Recognition of a loop surface on 4-hydroxy-tetrahydrodipicolinate synthase

An aspartate, set in a loop among accessible backbone groups, marked one side of the site on 4-hydroxy-tetrahydrodipicolinate synthase, an enzyme of lysine biosynthesis. The rest of the site was also mostly loops. All structures and binding outcomes described here were predicted by computation, and none came from an assay.

Target sequence: MSFRGSYTVCVTPFDAEGRVDLDSLRRYVDWQIAEGVHGLIPLGSTGEFLSLTRDERAAVAETVITQTAGRVPVLIGTAAEWTDEAVALSREAESLGADGVMLVPPYYSSPTEAELVAHFTKVAEALSIPVMLYNNPFTANVDLSAALVGRLSQVDNISYIKDTSKNVHRVTELLEACQGRMTVFAGYYPWESYLAGAEGYSSVMSNIAPRLSADMFTRTVDGSGEGRAIYLRCLPLINALAGDLYVSATKAAMGMVGQPMGDPRPPRLPLPEAKRAELHAILTDLGLLAEA

Starting design, a 92-residue minibinder: LEEYRKLLKEYQRRLQAFKDDPSPDPAEVAKLIREAQTTHRALRRATKRNIDDDELYPKAKELLRQYEELVDEMREFLKKVVKRKAEEEANN

Computed backbone of the complex, before any changes:
């Protein structure tokens, strides 16, 4: 099974008391699938994994996998600073029925290349399901170079990379270094990345507009040329969700489209009013507001 | 390769049996998907390990493509089964 297309990096819903809201999560999964999402990725940074306990991560993973019930692929975020914990989380995700796992490098330390190879290889060797590497040099202290990713691609189930370098040329560099061993997912600039050879998009905007995000992929790969027009329509939303407030902005915008997910957990705060007004205007222009 | 071809035919037969069932159990369809995915995943890893074999690799890639099409067909069928069951519950 190949992971291709628009994959929502899922938020984690919280109730009014700040507890994980598994009933909302079940409804959210069904809505995402009904809107045509190609896959789901809970428990990444957008899912606030660093603000969840171990038991909460397990409950979220189990709920998304079970509710999806095989209708689309599910990749579970299993990143941890400590290699043995990343292995344990990844084995748990596999035992729950995950289709794959996604891991950013250790994000507090500055691992060497040898340490990164050892870390990701140990995770991959513990699993039969694919590993998606997640390169984000803006939130981790390392940048996974194309050469390093090429080396990692020699491990037979290290088969995917989400690249958030914000450099579209990196897609070309990754494909050259990996020689057909890796599928590239865009973390930013999805349409340009598709043209460069990326086959997926790890999409924050898909929390809010899953159909538009999925159509952007489909209408690009079908040769119609319509993918670009969809992308240009979505750019204001994509840009408004960029930056340090992106979780708060995503959850605020989801509320505006009729999918309330609560506020993020501290230290994140509810989105400031000026940013809420900006998002409201953008969603108005897109025609996405839940009954104004 | 021949063992994977036999398994593909068996999975196709089992999918057709569910399509012929007037009320298939979504959990049993999901189980079939997991079985096919496990086989597909093993084939995918084996194909990657043989990327430099000019005779085997093209044949393995074509079989891999057929598995991908089958799993996609299974997932679309499951979406229909789940939707139909939800509609039946809403009518009660």
């Amino acid at each position: 099974m190949s992971f291709r297309g628009s994959y929502t990096v899922c938020v984690t819903p919280f109730d009014a008391e700040g507890r994980v809201d598994l009933d909302s999560l079940r409804r959210y999964v069904d809505w995402q699938i009904a809107e045509g999402v190609h896959g789901l990725i809970p428990l990444g940074s957008t899912g606030e994994f660093l603000s969840l306990t171990r038991d909460e991560r397990a409950a979220v993973a189990e709920t998304v996998i079970t509710q999806t019930a095989g209708r689309v692929p599910v990749l579970i975020g299993t990143a941890a600073e400590w290699t043995d914990e990343a292995v344990a989380l990844s084995r748990e995700a596999e035992s729950l029925g995950a289709d794959g796992v996604m891991l950013v490098p250790p994000y507090y330390s500055s691992p060497t290349e040898a340490e990164l190879v050892a870390h990701f290889t140990k995770v991959a060797e513990a699993l039969s399901i694919p590993v998606m590497l997640y390169n984000n040099p803006f939130t981790a202290n390392v940048d996974l170079s194309a050469a390093l990713v090429g080396r990692l691609s020699q491990v037979d189930n290290i088969s995917y990379i989400k690249d958030t370098s914000k450099n579209v040329h990196r897609v070309t560099e990754l494909l050259e270094a990996c020689q057909g061993r890796m599928t590239v997912f865009a973390g930013y600039y999805p349409w340009e990345s598709y043209l460069a050879g990326a086959e997926g998009y790890s999409s924050v905007m898909s929390n809010i507009a899953p159909r538009l995000s999925a159509d952007m992929f489909t209408r690009t790969v079908d040769g119609s040329g319509e993918g670009r027009a969809i992308y240009l329509r979505c750019l204001p939303l994509i840009n408004a969700l960029a930056g340090d407030l992106y979780v708060s902005a995503t959850k605020a915008a989801m509320g505006m489209v009729g999918q309330p997910m609560g506020d993020p957990r501290p230290p994140r705060l509810p989105l400031p009013e000026a940013k809420r007004a900006e998002l409201h205007a953008i969603l108005t222009d897109l025609g996405l507001l839940a009954e104004a | 390769l021949e063992e994977y071809r036999k398994l593909l035919k068996e999975y196709q037969r089992r999918l057709q049996a569910f399509k012929d069932d007037p009320s298939p159990d979504p959990a049993e369809v999901a189980k079939l998907i997991r079985e096919a995915q496990t086989t597909h995943r093993a084939l995918r890893r084996a194909t990657k390990r043989n990327i430099d074999d000019d005779e085997l690799y093209p044949k393995a890639k074509e079989l891999l493509r057929q598995y991908e099409e089958l799993v996609d067909e299974m997932r679309e069928f499951l979406k229909k089964v789940v939707k139909r069951k939800a509609e039946e519950e809403a009518n009660n």

The binder's second helix faced that aspartate, Asp156, while its third helix lay along the target loop around Arg71. Each mutant was made from the best design so far.

For p.Lys79Ile, predicted binding to the target was far lower. Lys79, on the binder's third helix, had rested against target Arg71, and with isoleucine there the binder could not be placed reliably. A short, branched side chain may have been unable to reproduce the reach of lysine.

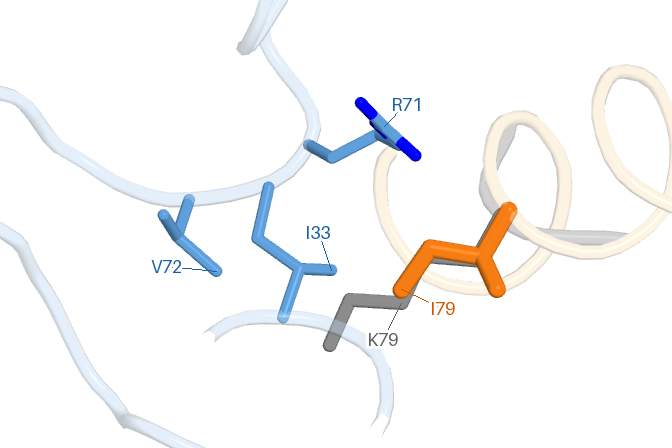
The p.Lys79Ile change near target Ile33, Arg71 and Val72, with the old side chain gray, the new one orange and target residues blue. Dashes in these pictures mark polar contacts in a single prediction; the discussion ignores those that don't recur across predictions.

The mutant combining p.Arg44Lys and p.Lys48Glu was compared with the best design so far, and its predicted binding was far worse. Binder Arg44 had hydrogen-bonded to target Ser2, and binder Lys48 to the target backbone at Ser153, Val155, Asp156 and Ile158. No dependable complex emerged. Glutamate cannot donate hydrogen bonds to carbonyl oxygens as lysine does, a plausible cause, although the paired changes could not be weighed separately.

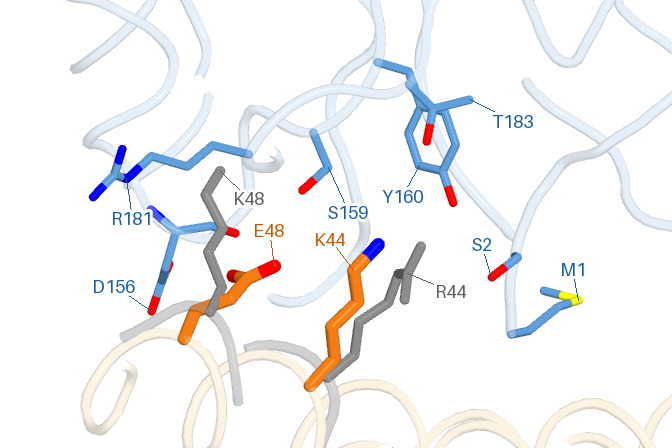
The p.Arg44Lys and p.Lys48Glu changes, with target residues including Ser2, Asp156 and Arg181.

The verdict on p.Arg49His was that far worse binding was expected. Binder Arg49 had formed a salt bridge with target Asp156, whereas the mutant had no well-defined position on the target. Histidine is shorter and mostly neutral, so it probably could not maintain that pairing.

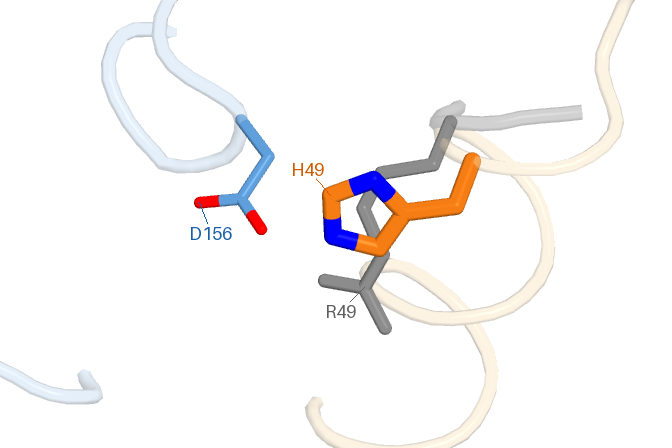
The p.Arg49His change beside target Asp156.

For p.Ile51Gln, modelled binding was much lower. Ile51, in a binder loop, had lain against target Arg181, and the glutamine mutant yielded no trustworthy arrangement. An arginine offers a hydrocarbon stem as well as a charge, and may have suited a nonpolar neighbour better than an amide. The starting design remained the best so far.

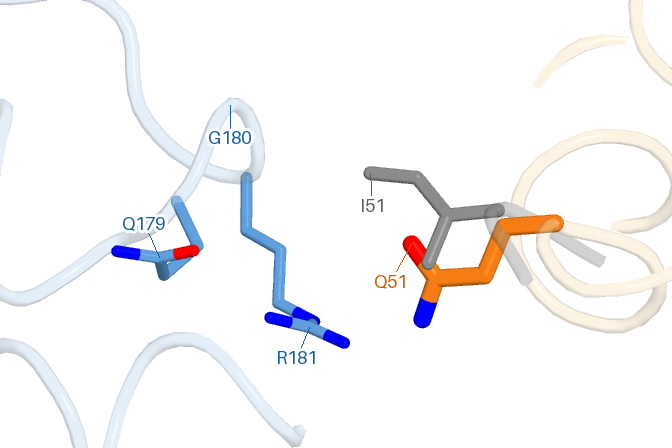
The p.Ile51Gln change with target Gln179, Gly180 and Arg181.

The p.Arg41Tyr mutant was set against the starting design, and its predicted binding was judged better. On the binder's second helix, Arg41 had contacted target Ile129. Tyrosine kept that contact, extended it to target Phe3 and Pro130, and hydrogen-bonded to the backbone of target Asp99. A ring tipped with a hydroxyl seemed well matched to this nonpolar patch with a polar edge. The change was carried forward.

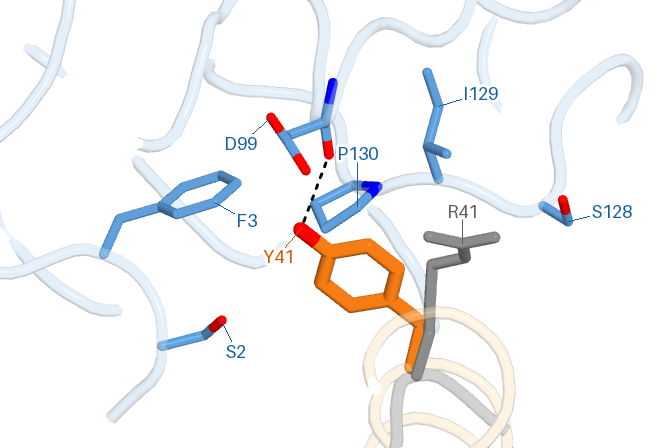
The p.Arg41Tyr change, with target residues including Phe3, Asp99, Ile129 and Pro130.

In brief, p.Leu78Gln was expected to improve binding. Leu78, on the binder's third helix, had leaned on target Gly70 and Arg71. Glutamine still touched Arg71 and added a hydrogen bond to the backbone of target Ala69. Elsewhere, binder Ala30, Ile33 and Arg34 gained contacts with target Ala69, Gly70 and Gly97, respectively, suggesting that the second helix had settled closer too. This change was also kept.

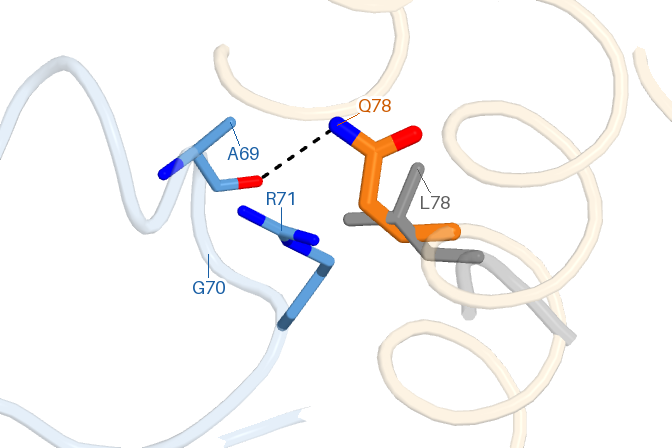
The p.Leu78Gln change beside target Ala69, Gly70 and Arg71.

For p.Val82Glu, computed binding was far lower, and the change was dropped. Val82, further along the binder's third helix, had sat against target Arg71, but the mutant could not be positioned with confidence. Although a glutamate beside an arginine might look attractive, this contact apparently depended more on nonpolar fit than on opposite charges.

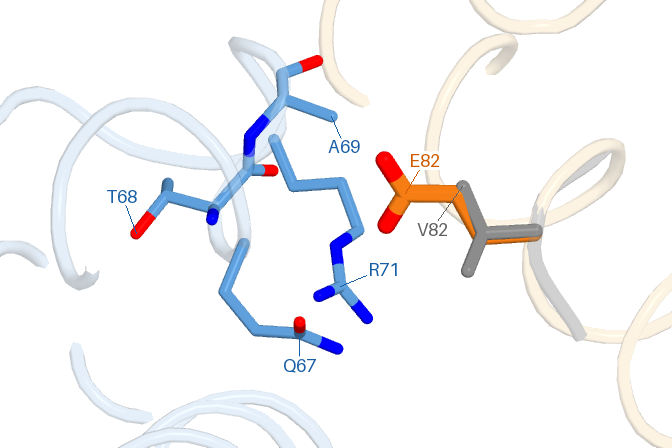
The p.Val82Glu change with target Gln67, Thr68, Ala69 and Arg71.

The mutant carrying p.Arg44Gln and p.Glu68Asp was weighed against the best design so far, and its predicted binding was better. Binder Arg44 had by then only grazed target Ser2 and Tyr160, and glutamine was similarly peripheral, near target Ser2 and Pro130. On the binder's third helix, Glu68 had rested on target Met1, whereas the shorter aspartate hydrogen-bonded to the Met1 backbone and to Ser2. Those bonds offered a plausible explanation, but neither change was tested alone. Both were carried forward.

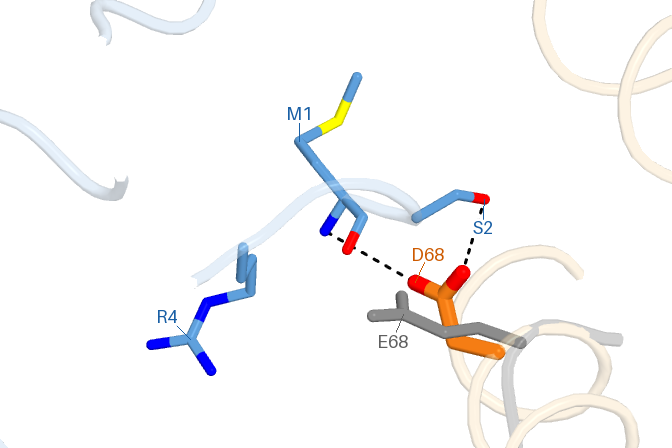
The p.Glu68Asp change near target Met1, Ser2 and Arg4.

The forecast for p.Arg75Lys was far worse binding. Arg75, on the binder's third helix, had hydrogen-bonded to the target backbone at Gly70 and Val72, lain along target Arg71, Val72 and Pro73, and formed a salt bridge with target Asp99. Lysine preserved the charge but gave no credible complex. The broad guanidinium group was probably needed to serve these partners at once, and arginine stayed.

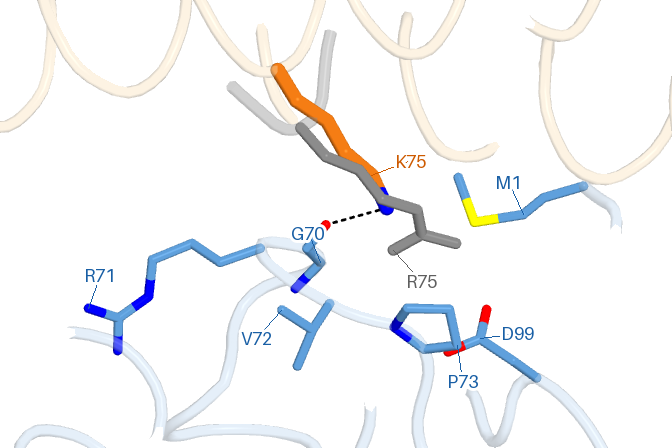
The p.Arg75Lys change, with target residues including Gly70, Arg71, Val72, Pro73 and Asp99.

For p.Glu28Lys, predicted binding was steady. Neither side chain at this position on the binder's second helix made a lasting contact with the target, which probably explained why reversing the charge mattered little. Binder Arg49 lost its packing against target Asp156 without evident cost. The change was not kept.

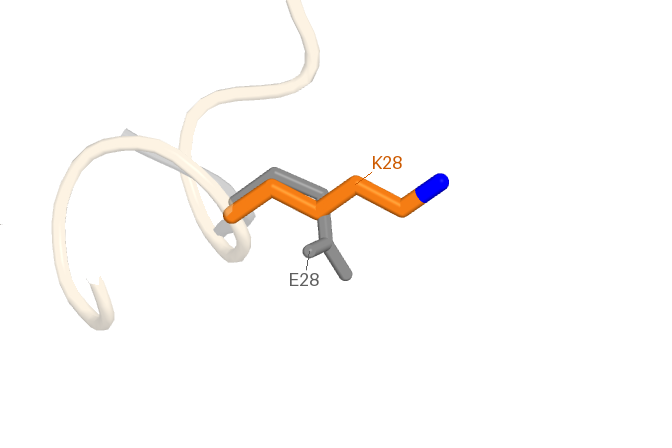
The p.Glu28Lys change, with no target residue near enough to be drawn.

The mutant with p.Tyr41Arg and p.Lys48Arg was assessed against the best design so far, and its modelled binding was far worse. Binder Arg41 still touched target Ile129 and Pro130, but exchanged the tyrosine's hydrogen bonds to target Asp99 for a salt bridge. Binder Arg48 kept backbone bonds to target Ser153 and Arg181, traded those to Val155 and Ile158 for bonding to the Asp156 backbone, and brought its positive charge close to that of Arg181. Binder Arg45 and Arg49 also lost packing around target Asp156. Charge repulsion and removal of the previously helpful ring could both have contributed, and neither change was retained.

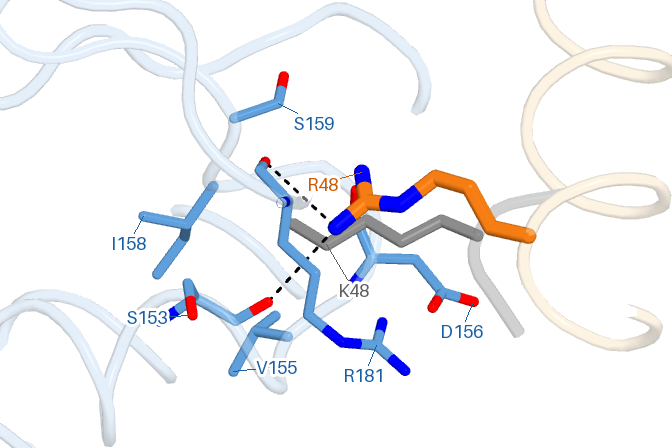
The p.Lys48Arg change, with target residues including Ser153, Asp156 and Arg181.

Put simply, p.His40Ala was expected to leave binding unchanged. His40, on the binder's second helix, had bonded to the backbone of target Met1 in the starting design, but by this stage merely brushed target Ser2. Alanine made a similarly faint contact with Met1. There seemed little to lose or gain, and histidine stayed.

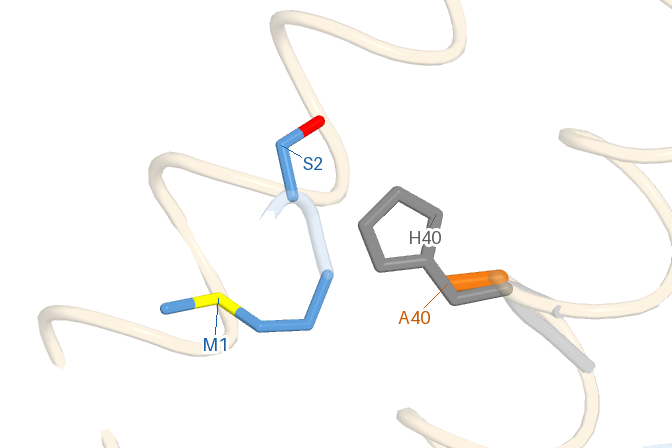
The p.His40Ala change beside target Met1 and Ser2.

For p.Tyr41Trp, computed binding held about level. Tryptophan covered target Ile129 and Pro130 as tyrosine had, but lost the contacts with target Asp99. Meanwhile, binder Arg34 gained a salt bridge to Asp99 and hydrogen bonds to the target backbone at Gly97 and Ala98, perhaps making up the difference. Tyrosine was retained.

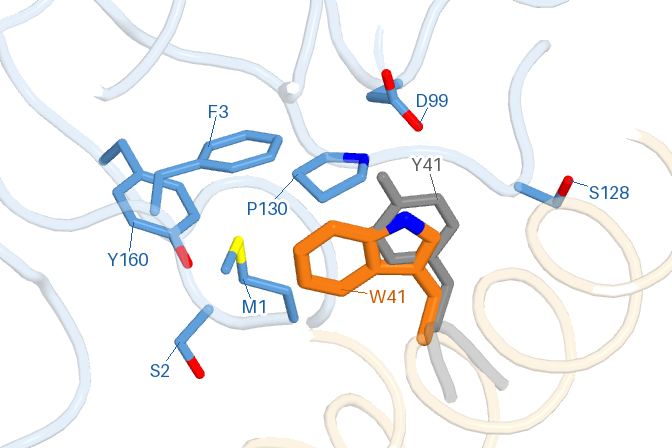
The p.Tyr41Trp change, with target residues including Phe3, Asp99 and Pro130.

The p.Lys48Tyr mutant was compared with the best design so far, and its predicted binding was judged far worse. Binder Lys48 had hydrogen-bonded to the target backbone at Ser153, Val155, Ile158 and Arg181. With tyrosine, no reliable binding geometry was found. A rigid, neutral ring presumably could not replace a compact ammonium group among those backbone oxygens, and the change was discarded.

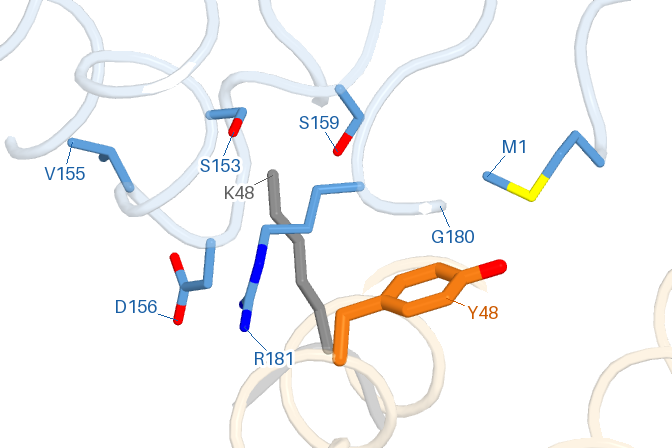
The p.Lys48Tyr change, with target residues including Ser153, Val155, Asp156 and Arg181.

The prediction for p.Lys48Met was much weaker binding. Methionine roughly matches the shape of lysine but cannot supply its bonds to the target backbone, and the binder's placement was again uncertain. Taken with the mutants containing glutamate, arginine and tyrosine here, this suggested a need for a small, positively charged hydrogen-bond donor on a slender chain. Lysine stayed.

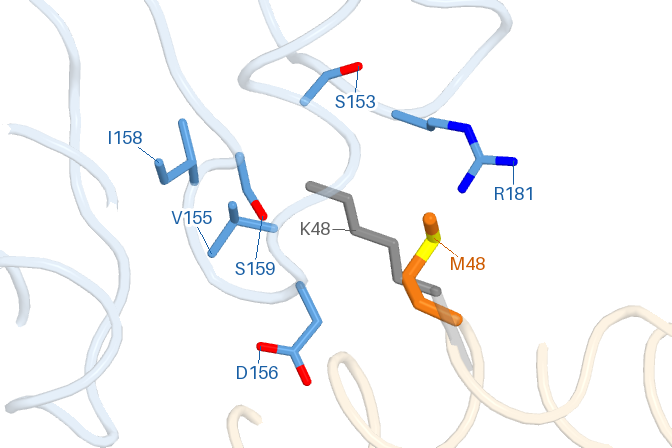
The p.Lys48Met change, with target residues including Ser153, Val155, Ile158 and Arg181.

For p.Ile51Met, modelled binding was steady. Methionine lay against target Arg181 as the binder's isoleucine had. Given the large predicted loss with similarly sized glutamine, nonpolar character seemed to matter more than exact shape at this loop position. The change was not carried forward.

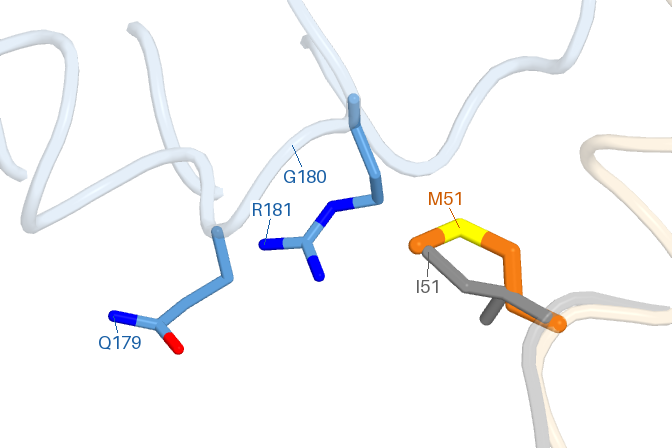
The p.Ile51Met change with target Gln179, Gly180 and Arg181.

The p.Gln78Asn mutant was set against the best design so far, and its predicted binding was about equivalent. The shorter amide preserved the hydrogen bond to the backbone of target Ala69 while giving up contact with target Arg71. Since leucine had offered packing without that bond and fared worse than glutamine, the bond appeared the more valuable feature. Glutamine was retained.

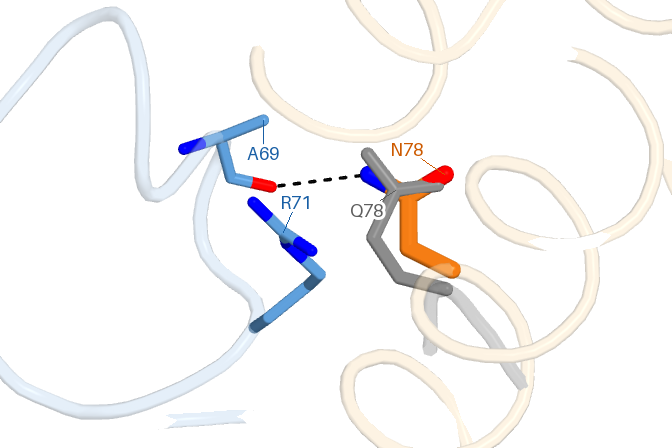
The p.Gln78Asn change beside target Ala69 and Arg71.

The best design overall carried p.Arg41Tyr, p.Arg44Gln, p.Glu68Asp and p.Leu78Gln. It was predicted to bind far better than the starting design, and its interface was modelled with confidence.

Final sequence: LEEYRKLLKEYQRRLQAFKDDPSPDPAEVAKLIREAQTTHYALQRATKRNIDDDELYPKAKELLRQYDELVDEMREFQKKVVKRKAEEEANN

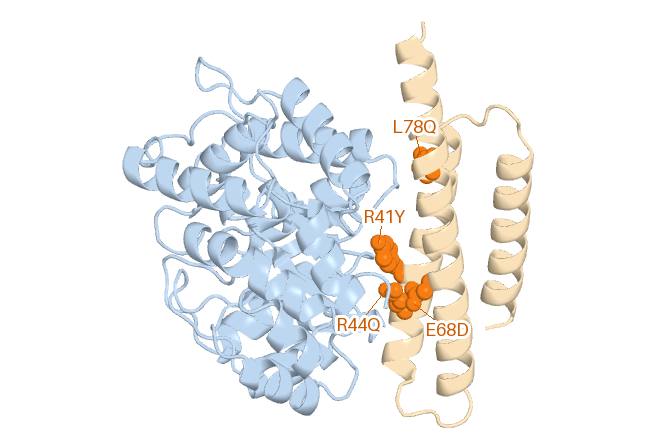
The whole final complex, with the target pale blue, the binder pale orange and side chains that differ from the start shown as orange spheres.

The predictions favored a binder whose side chains hydrogen-bonded to the backbone of the target's loops. On the binder, that meant lysine at 48 for the backbone around target Asp156, arginine at 75 to span the target's Gly70 loop and Asp99, and an amide at 78 for target Ala69. They also favored tyrosine or tryptophan at binder position 41, over target Ile129 and Pro130. Binder Arg45 and Arg49 paired with target Asp156, though only the latter was varied. Binder Asp68, bonded to the start of the target chain, was favored in combination with Gln44.

Around these bonds, the predictions preferred isoleucine or methionine at binder position 51 against target Arg181, and binder Lys79 and Val82 against target Arg71. Binder positions 28 and 40 tolerated the changes tried. The choices to avoid were replacement of Lys48, histidine at 49, glutamine at 51, lysine at 75, isoleucine at 79 and glutamate at 82. In these models, a suitable charge was not enough, and side chains also appeared to need the reach and hydrogen-bonding geometry that the loops called for.